The surface this nanobody covers is mostly helical, with a short loop beside it, and mixes acidic side chains with nonpolar ones. It belongs to the MazG putative catalytic core domain-containing protein, an NTP pyrophosphohydrolase from Bacillota. Every structure and every verdict on binding here comes from computation, not from experiment.

Target sequence: MSNMCKIREMNLETAKYYGYEAQSNQLVEECAELIQAVNKYRRVETGLGQPVAEDKKAIARDNLVEEIADVELMLEQVKYLLQIPEDELLAVKTFKVNRTRERMENSK

Starting nanobody: QVQLVESGGGLVQAGGSLRLSCAASGFTVSSYNMRWYRQAPGKEREWVAAIYSKEGETYYADSVKGRFTISRDNAKNTVYLQMNSLKPEDTAVYYCNVNMISGGFPLYNYWGQGTQVTVSA

A model of the two together, with the target as the first chain:
Amino acid sequence: MSNMCKIREMNLETAKYYGYEAQSNQLVEECAELIQAVNKYRRVETGLGQPVAEDKKAIARDNLVEEIADVELMLEQVKYLLQIPEDELLAVKTFKVNRTRERMENSK
Amino acid sequence: QVQLVESGGGLVQAGGSLRLSCAASGFTVSSYNMRWYRQAPGKEREWVAAIYSKEGETYYADSVKGRFTISRDNAKNTVYLQMNSLKPEDTAVYYCNVNMISGGFPLYNYWGQGTQVTVSA
Repeated sequence: MSNMCKIREMNLETAKYYGYEAQSNQLVEECAELIQAVNKYRRVETGLGQPVAEDKKAIARDNLVEEIADVELMLEQVKYLLQIPEDELLAVKTFKVNRTRERMENSK
Repeated sequence: QVQLVESGGGLVQAGGSLRLSCAASGFTVSSYNMRWYRQAPGKEREWVAAIYSKEGETYYADSVKGRFTISRDNAKNTVYLQMNSLKPEDTAVYYCNVNMISGGFPLYNYWGQGTQVTVSA
């Protein structure tokens, strides 16, 4: 069993333990934290027109990585709890990606 | 009361066609995402196709893409699955499904009784 398979299995066991009400609320909280992390990273990267210390950029990037991971884990749990077929979700994503690529090609 | 009734299954030779119907009552099919699933003997139920409420967009599992078409007739409150170029591996019980997420959880799934499709070599 690959390491990713083990992580997914443990994550879904957590979803089963806490249930949809708790974990959907946790997803909302993690999304809010991701929004804050993205905004902070954008400010640090641009510096708002001023130089920003490299350690502050590194800290903001590390926090963004953490919040991205939290949201990905919670999305995996909520998709499971809502019984969303993974291949249906893949089909929806494939359609949307292809449509975006067509728009990019048409604007060249 | 929400109810889904599938029909149109049967025995067909490979290469043939069938059209399944899912007559819905207790809700308006155009207001919800509607799905077809299938379950072959000894296998888990698998998703086949979906028609979404928003703009009527349709999605298909890779195994049926290009051969199956999901559609709906809002006047008859019915969803269809047109199955062309049928293969023996399409043999399964086919189920119509709707998920309703109303305020104040939990999520509620409705399933029909299923209709048998058998594709002979």

Numbering runs sequentially along each chain, not by an antibody scheme. At the start, the binder's Arg35, Trp47 and Tyr52 meet target Glu88, and its Tyr37 touches target Pro85. Binder Tyr59 lies against target Ala91, Val92 and Phe95, while CDR3 reaches target Tyr20, Glu21, Leu82 and Gln83. Each round alters the current lead, initially this design, and is judged against it.

What happens on changing the binder's glutamate 57 to arginine, in CDR2?

Prediction: The substitution is predicted to be beneficial. The glutamate has no lasting contact, whereas arginine rests against target Phe95. Its long, flat-ended side chain suits an aromatic ring, which probably outweighs having the like charge of target Arg99 nearby. Arg57 joins the current lead.

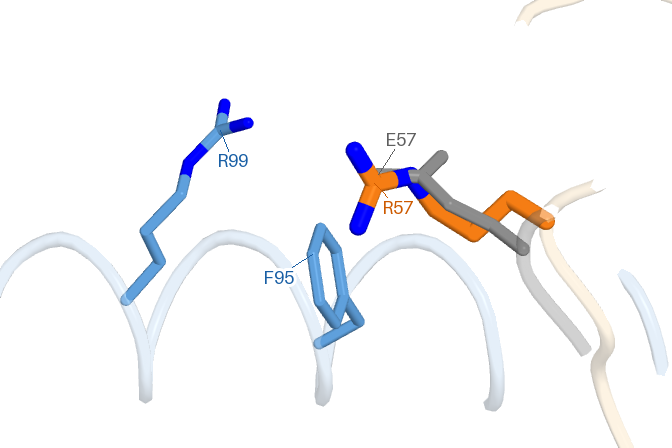
Glutamate 57 to arginine, with the old side chain in gray, the new one in orange, and target Phe95 and Arg99 in blue. In every panel, a dashed line is a polar contact in that particular model; the text counts only contacts that most of the models share.

What follows from changing glycine 104 to serine, in CDR3?

Prediction: A neutral effect is predicted. Glycine only grazes target Tyr20, and serine makes no persistent contact, so little seems to be at stake. The current lead keeps glycine.

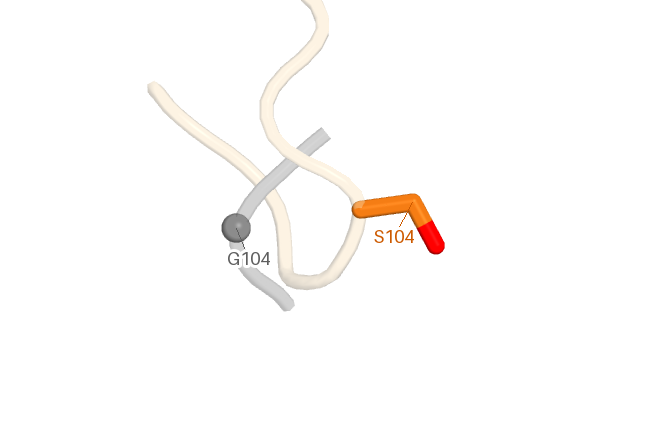
Glycine 104 to serine, with no target residue near enough to be drawn.

How does the binder respond to changing arginine 35 to glutamine, in CDR1?

Prediction: This is predicted to be damaging. Arginine lies against target Glu88 and forms a salt bridge with it, while the shorter, uncharged glutamine hardly reaches it. Binder Trp47 also loses its hydrogen bond to Glu88, and binder Tyr52 its contact with target Val92. The charge pair may help seat its neighbours, and Arg35 stays.

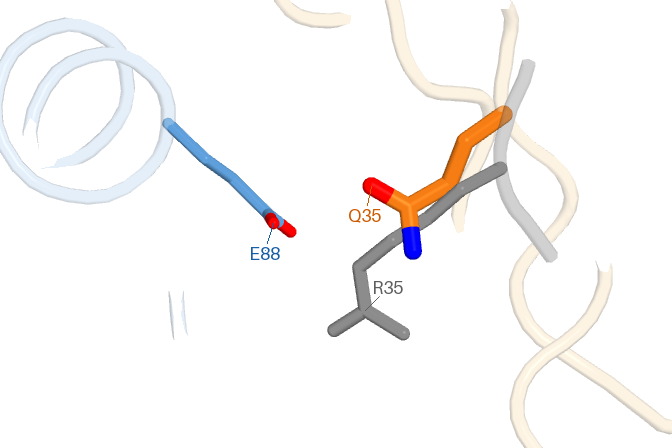
Arginine 35 to glutamine, shown with target Glu88.

What about phenylalanine 105 to proline, in CDR3?

Prediction: Proline is predicted to be tolerated. In the current lead the phenylalanine touches target Glu21, and proline touches both Glu21 and Tyr20. A compact nonpolar ring apparently serves as well as an aromatic one here, but without a gain Phe105 remains.

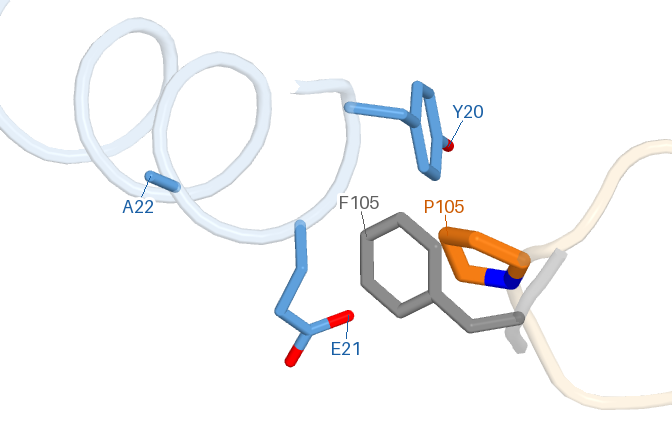
Phenylalanine 105 to proline, beside target Tyr20, Glu21 and Ala22.

What comes of changing glycine 104 to glutamine?

Prediction: The swap is predicted to be neutral. A faint contact with target Tyr20 gives way to an equally faint one with target Glu21. Like serine, glutamine seems to find little to hold, and it is not kept.

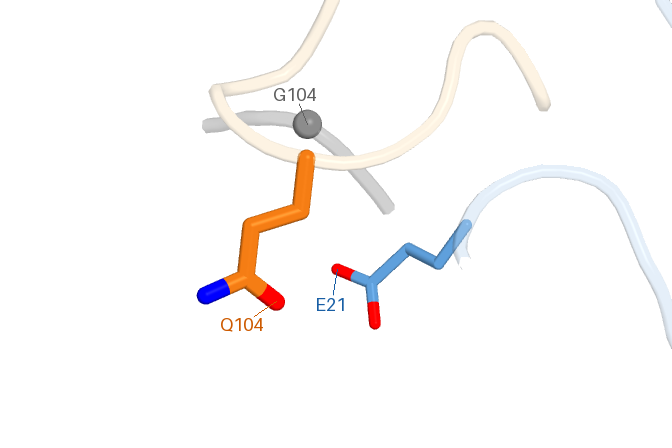
Glycine 104 to glutamine, shown with target Glu21.

How does the design fare with proline 106 to glutamine, also in CDR3?

Prediction: It is predicted to be advantageous. Neither residue has a sustained contact with the target, so the contacts do not explain the gain. Removing proline's backbone constraint might let the loop settle differently, though that is conjecture. Gln106 is carried forward.

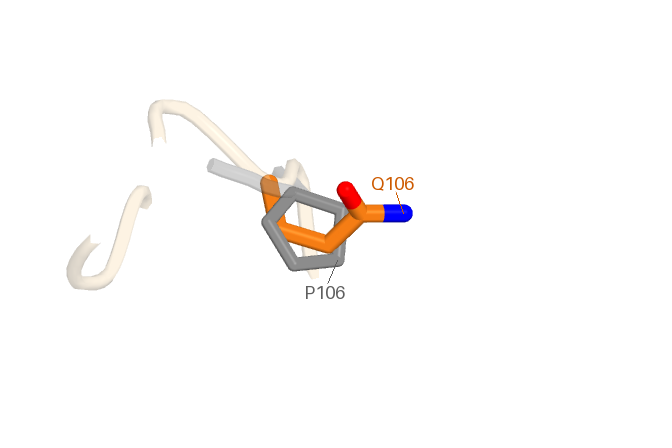
Proline 106 to glutamine, with no target residue within drawing range.

What is the effect of changing the binder's asparagine 99 to phenylalanine, in CDR3?

Prediction: Here the model predicts a beneficial change. Asparagine only brushes target Leu82 and Gln83, while phenylalanine sits firmly against both. Binder Leu107 leaves those residues and moves onto target Tyr20. The large nonpolar ring plausibly covers the leucine better than a small amide can, and Phe99 enters the current lead.

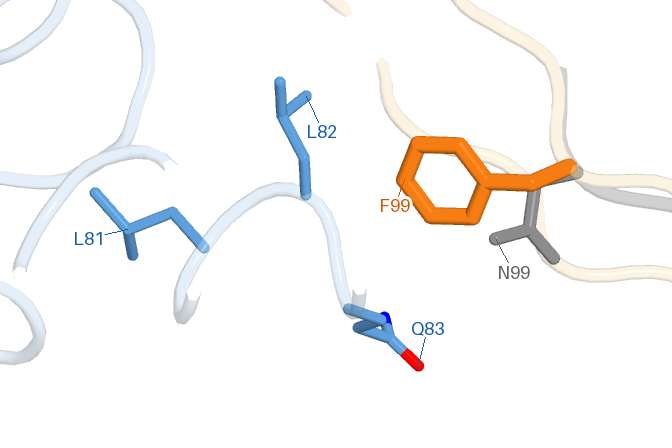
Asparagine 99 to phenylalanine, next to target Leu81, Leu82 and Gln83.

What does tyrosine 52 to histidine do, in CDR2?

Prediction: Histidine is predicted to be tolerated. It preserves the hydrogen bond to target Glu88, but its smaller ring no longer presses against that residue. Binder Ala50 now touches Glu88 and binder Arg35 reaches target Pro85, while binder Trp47 loses target Ala91. These shifts appear to cancel, and the current lead retains tyrosine.

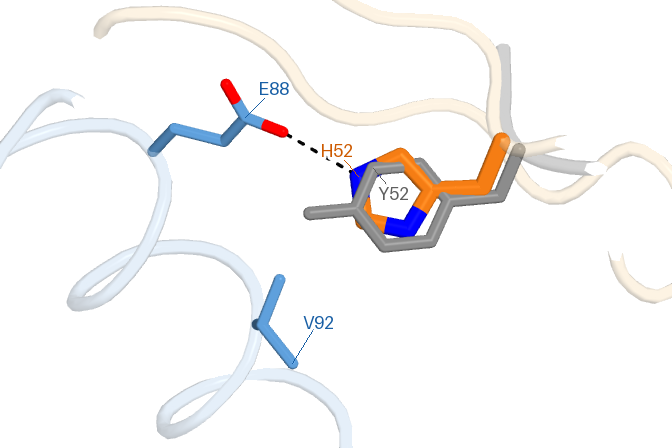
Tyrosine 52 to histidine, with target Glu88 and Val92.

And what of glutamate 55 to aspartate, in the same loop?

Prediction: The expected effect is neutral. The side chain shortens but keeps its charge, and neither version engages the target consistently. Glu55 stays.

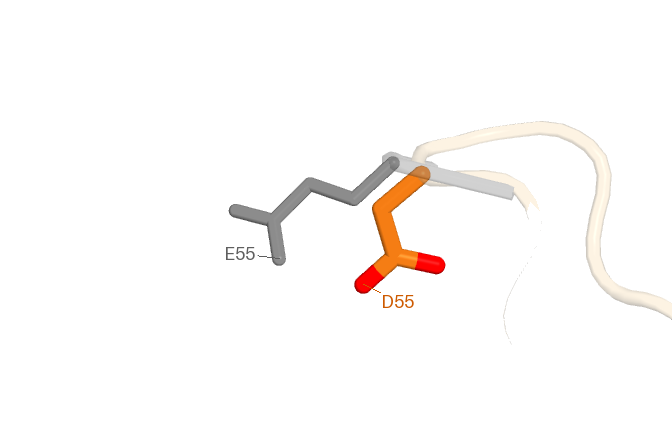
Glutamate 55 to aspartate, with no target residue close enough to appear.

What results from changing glycine 103 to valine, in CDR3?

Prediction: Valine is predicted to be tolerated. Like glycine, it has no regular partner on the target, so its added nonpolar surface presumably goes unused. It is not adopted.

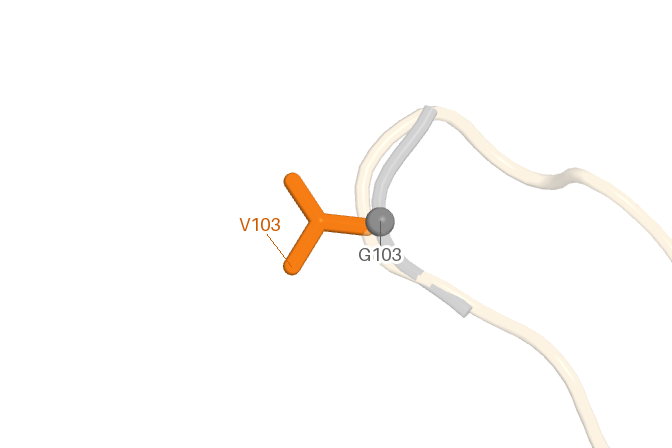
Glycine 103 to valine, with no target residue near enough to show.

What happens when tyrosine 52 to arginine, in CDR2, is combined with isoleucine 101 to valine, in CDR3?

Prediction: Together they are predicted to be deleterious. Arginine gives up tyrosine's hydrogen bond and close contact with target Glu88 and only skims target Val92, so an opposite charge does not guarantee a salt bridge. Valine, a carbon smaller, scarcely reaches target Tyr20 and Leu82, where isoleucine fits closely. Binder Trp47 loses its Glu88 hydrogen bond and its contact with target Ala91, although binder Arg35 gains target Pro85 and binder Ala50 gains Glu88. Either substitution could be responsible, and neither is kept.

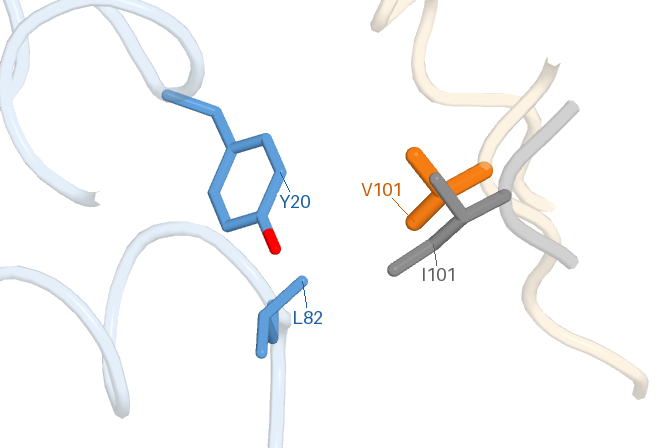
Isoleucine 101 to valine, shown with target Tyr20 and Leu82.

How does CDR3 take glutamine 106 to glutamate together with leucine 107 to lysine?

Prediction: The pair is predicted to be damaging. Position 106 remains out of regular contact. At 107, leucine's contact with target Tyr20 is replaced by a hydrogen bond from lysine to the backbone of target Leu81. That may be a poor trade for nonpolar packing, but the new negative charge at 106 could also matter. The current lead is unchanged.

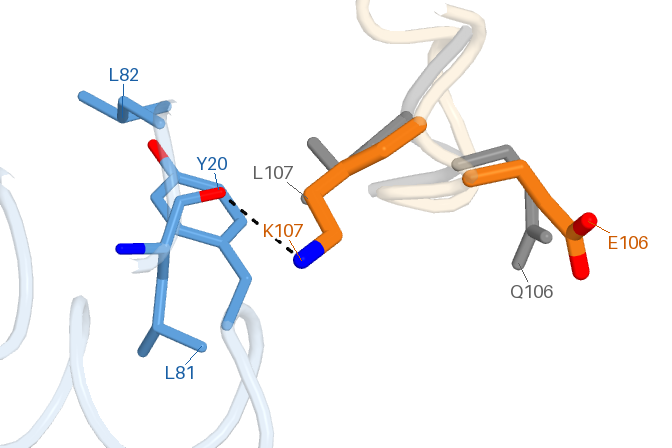
Glutamine 106 to glutamate and leucine 107 to lysine, with target Tyr20, Leu81 and Leu82.

What about changing the binder's phenylalanine 99 to glutamine?

Prediction: A deleterious effect is predicted. The ring's contact with target Leu82 and Gln83 gives way to a hydrogen bond with the Leu82 backbone, and binder Leu107 returns from target Tyr20 to those residues. Both asparagine and glutamine fall short of phenylalanine, suggesting that this spot rewards nonpolar bulk over an amide. Phe99 stays.

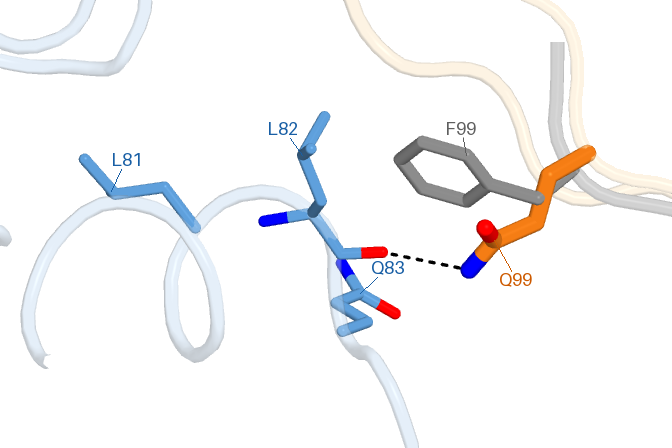
Phenylalanine 99 to glutamine, beside target Leu81, Leu82 and Gln83.

What follows when tyrosine 52 to histidine is paired with serine 53 to proline, in CDR2?

Prediction: This combination is predicted to be advantageous. Histidine again keeps the hydrogen bond to target Glu88 without tyrosine's packing, and neither serine nor proline holds onto the target. Binder Asn33 gains a hydrogen bond to Glu88, while binder Trp47 loses its own, along with its contact with target Ala91. As before, binder Ala50 meets Glu88 and binder Arg35 meets target Pro85.

Since histidine alone is predicted to be neutral, proline seems to make the difference, perhaps by stiffening the loop. Whether it needs the histidine is untested. Both pass into the current lead.

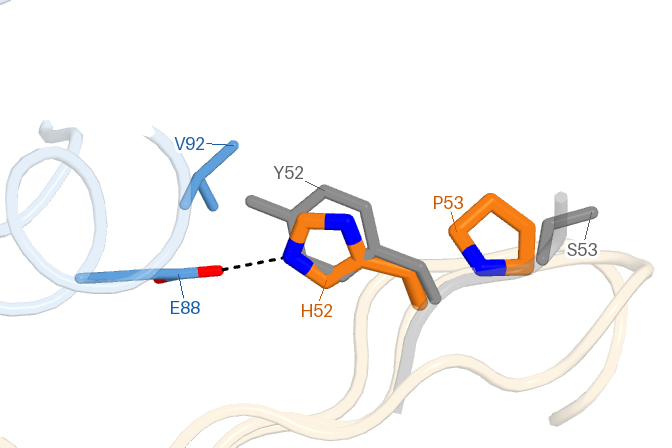
Tyrosine 52 to histidine and serine 53 to proline, with target Glu88 and Val92.

What is the effect of tyrosine 59 to lysine, in CDR2?

Prediction: Lysine is predicted to be severely damaging. Tyrosine spreads across target Ala91, Val92 and Phe95, whereas the lysine variant cannot be placed reliably on the target. A flexible, charged chain is probably a poor cover for this nonpolar patch. Tyr59 stays.

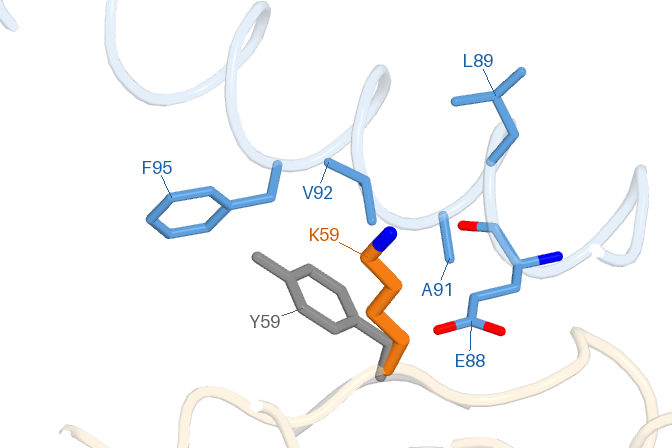
Tyrosine 59 to lysine, overlaid on the earlier design's pose, with target Glu88, Ala91, Val92 and Phe95 among the residues drawn.

How does tyrosine 59 to phenylalanine compare?

Prediction: This one is predicted to be neutral. Phenylalanine keeps the contacts with target Ala91, Val92 and Phe95, which suggests that the ring does the work and the hydroxyl is dispensable. The current lead keeps tyrosine.

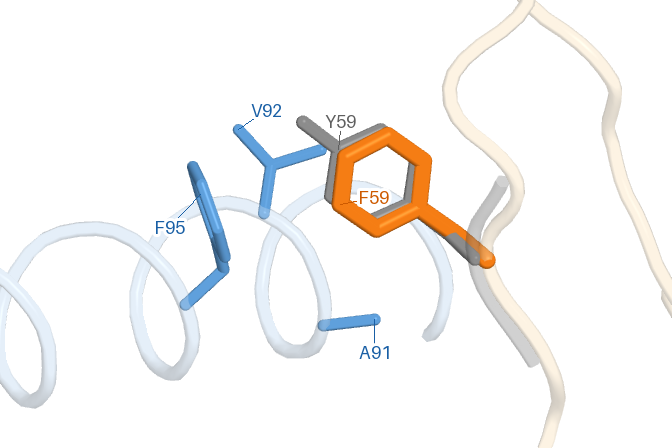
Tyrosine 59 to phenylalanine, against target Ala91, Val92 and Phe95.

What comes of tyrosine 59 to leucine?

Prediction: The substitution is predicted to be strongly deleterious. Leucine still touches target Ala91 and Val92 but misses Phe95, and binder Ala50 loses its contact with target Glu88. Being nonpolar is apparently not enough without the reach and flat face of a ring. Leucine is set aside.

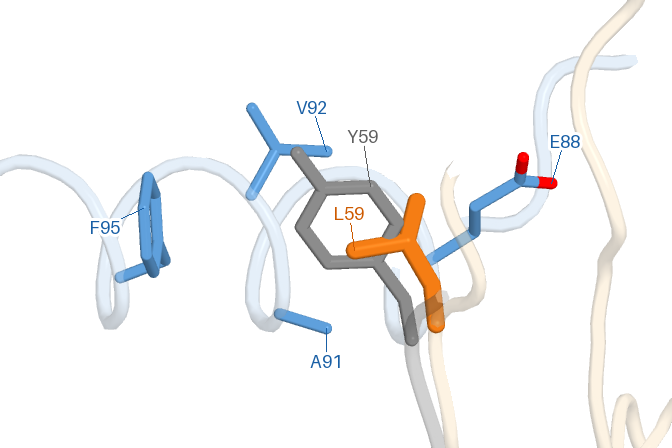
Tyrosine 59 to leucine, with target Glu88, Ala91, Val92 and Phe95.

And what of tyrosine 59 to arginine?

Prediction: The model predicts a highly damaging change. Tyrosine's contacts with target Ala91, Val92 and Phe95 have no dependable counterpart, because the variant yields no trustworthy complex. Arginine suits Phe95 from position 57, but here it probably brings charge onto a nonpolar patch, as lysine does. Tyr59 remains.

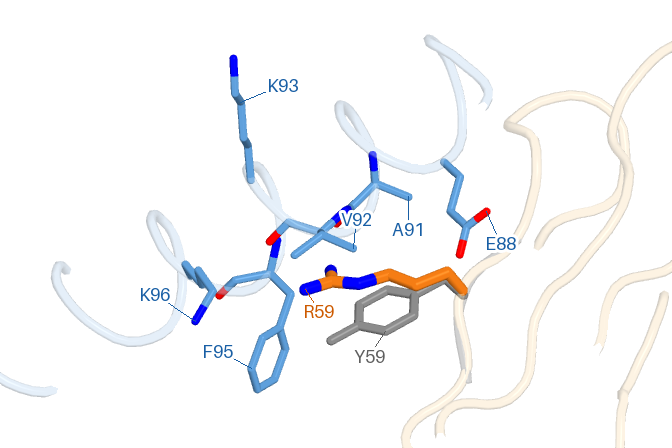
Tyrosine 59 to arginine, superposed on the earlier design's pose, with target Ala91, Val92, Lys93, Phe95 and Lys96 among the residues drawn.

What happens on changing arginine 35 to leucine, in CDR1?

Prediction: Leucine is predicted to be severely deleterious. Arginine touches target Pro85 and Glu88 and forms the salt bridge to the latter, while the leucine variant has no convincing placement. Glutamine and leucine both lack the charge, and leucine cannot even hydrogen-bond through its side chain. That may explain its larger penalty, though the two are tested in different leads. Arg35 is retained.

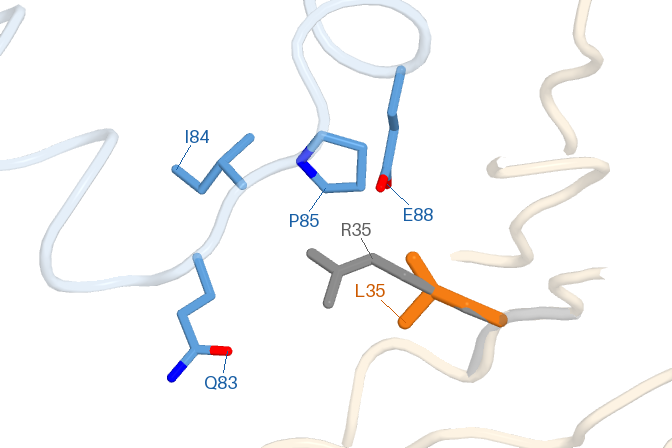
Arginine 35 to leucine, laid over the earlier design's pose, with target Gln83, Ile84, Pro85 and Glu88.

The best design overall carries tyrosine 52 to histidine, serine 53 to proline, glutamate 57 to arginine, asparagine 99 to phenylalanine and proline 106 to glutamine. It is predicted to be far better than the starting nanobody, with moderate confidence in the modelled interface.

Final nanobody: QVQLVESGGGLVQAGGSLRLSCAASGFTVSSYNMRWYRQAPGKEREWVAAIHPKEGRTYYADSVKGRFTISRDNAKNTVYLQMNSLKPEDTAVYYCNVFMISGGFQLYNYWGQGTQVTVSA

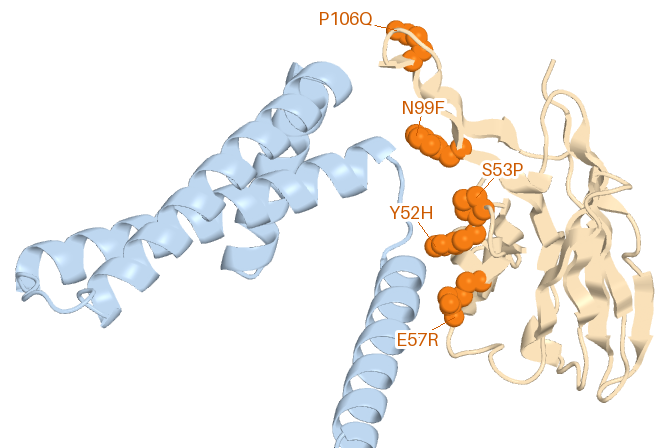
The whole final complex, with the target in pale blue, the binder in pale orange and the side chains that differ from the start as orange spheres.

What, then, does this target want from a binder? The predictions favor arginine at binder position 35, paired with target Glu88 and supported by hydrogen bonds from binder Asn33 and His52. They favor an aromatic ring at 59, tyrosine or phenylalanine, spanning target Ala91, Val92 and Phe95, with arginine at 57 also meeting Phe95. In CDR3 they favor phenylalanine at 99 against target Leu82 and Gln83. Binder Ile101 and Leu107 seem worth keeping against target Tyr20, though each is replaced only as part of a pair.

Away from direct contact, the predictions prefer glutamine to proline at binder position 106, and proline at 53 alongside His52. Binder positions 55, 103, 104 and 105 accept the substitutions tried without gain. What the predictions warn against is removing the charge at binder position 35, putting an amide at 99, or replacing the ring at 59 with a charged or aliphatic side chain.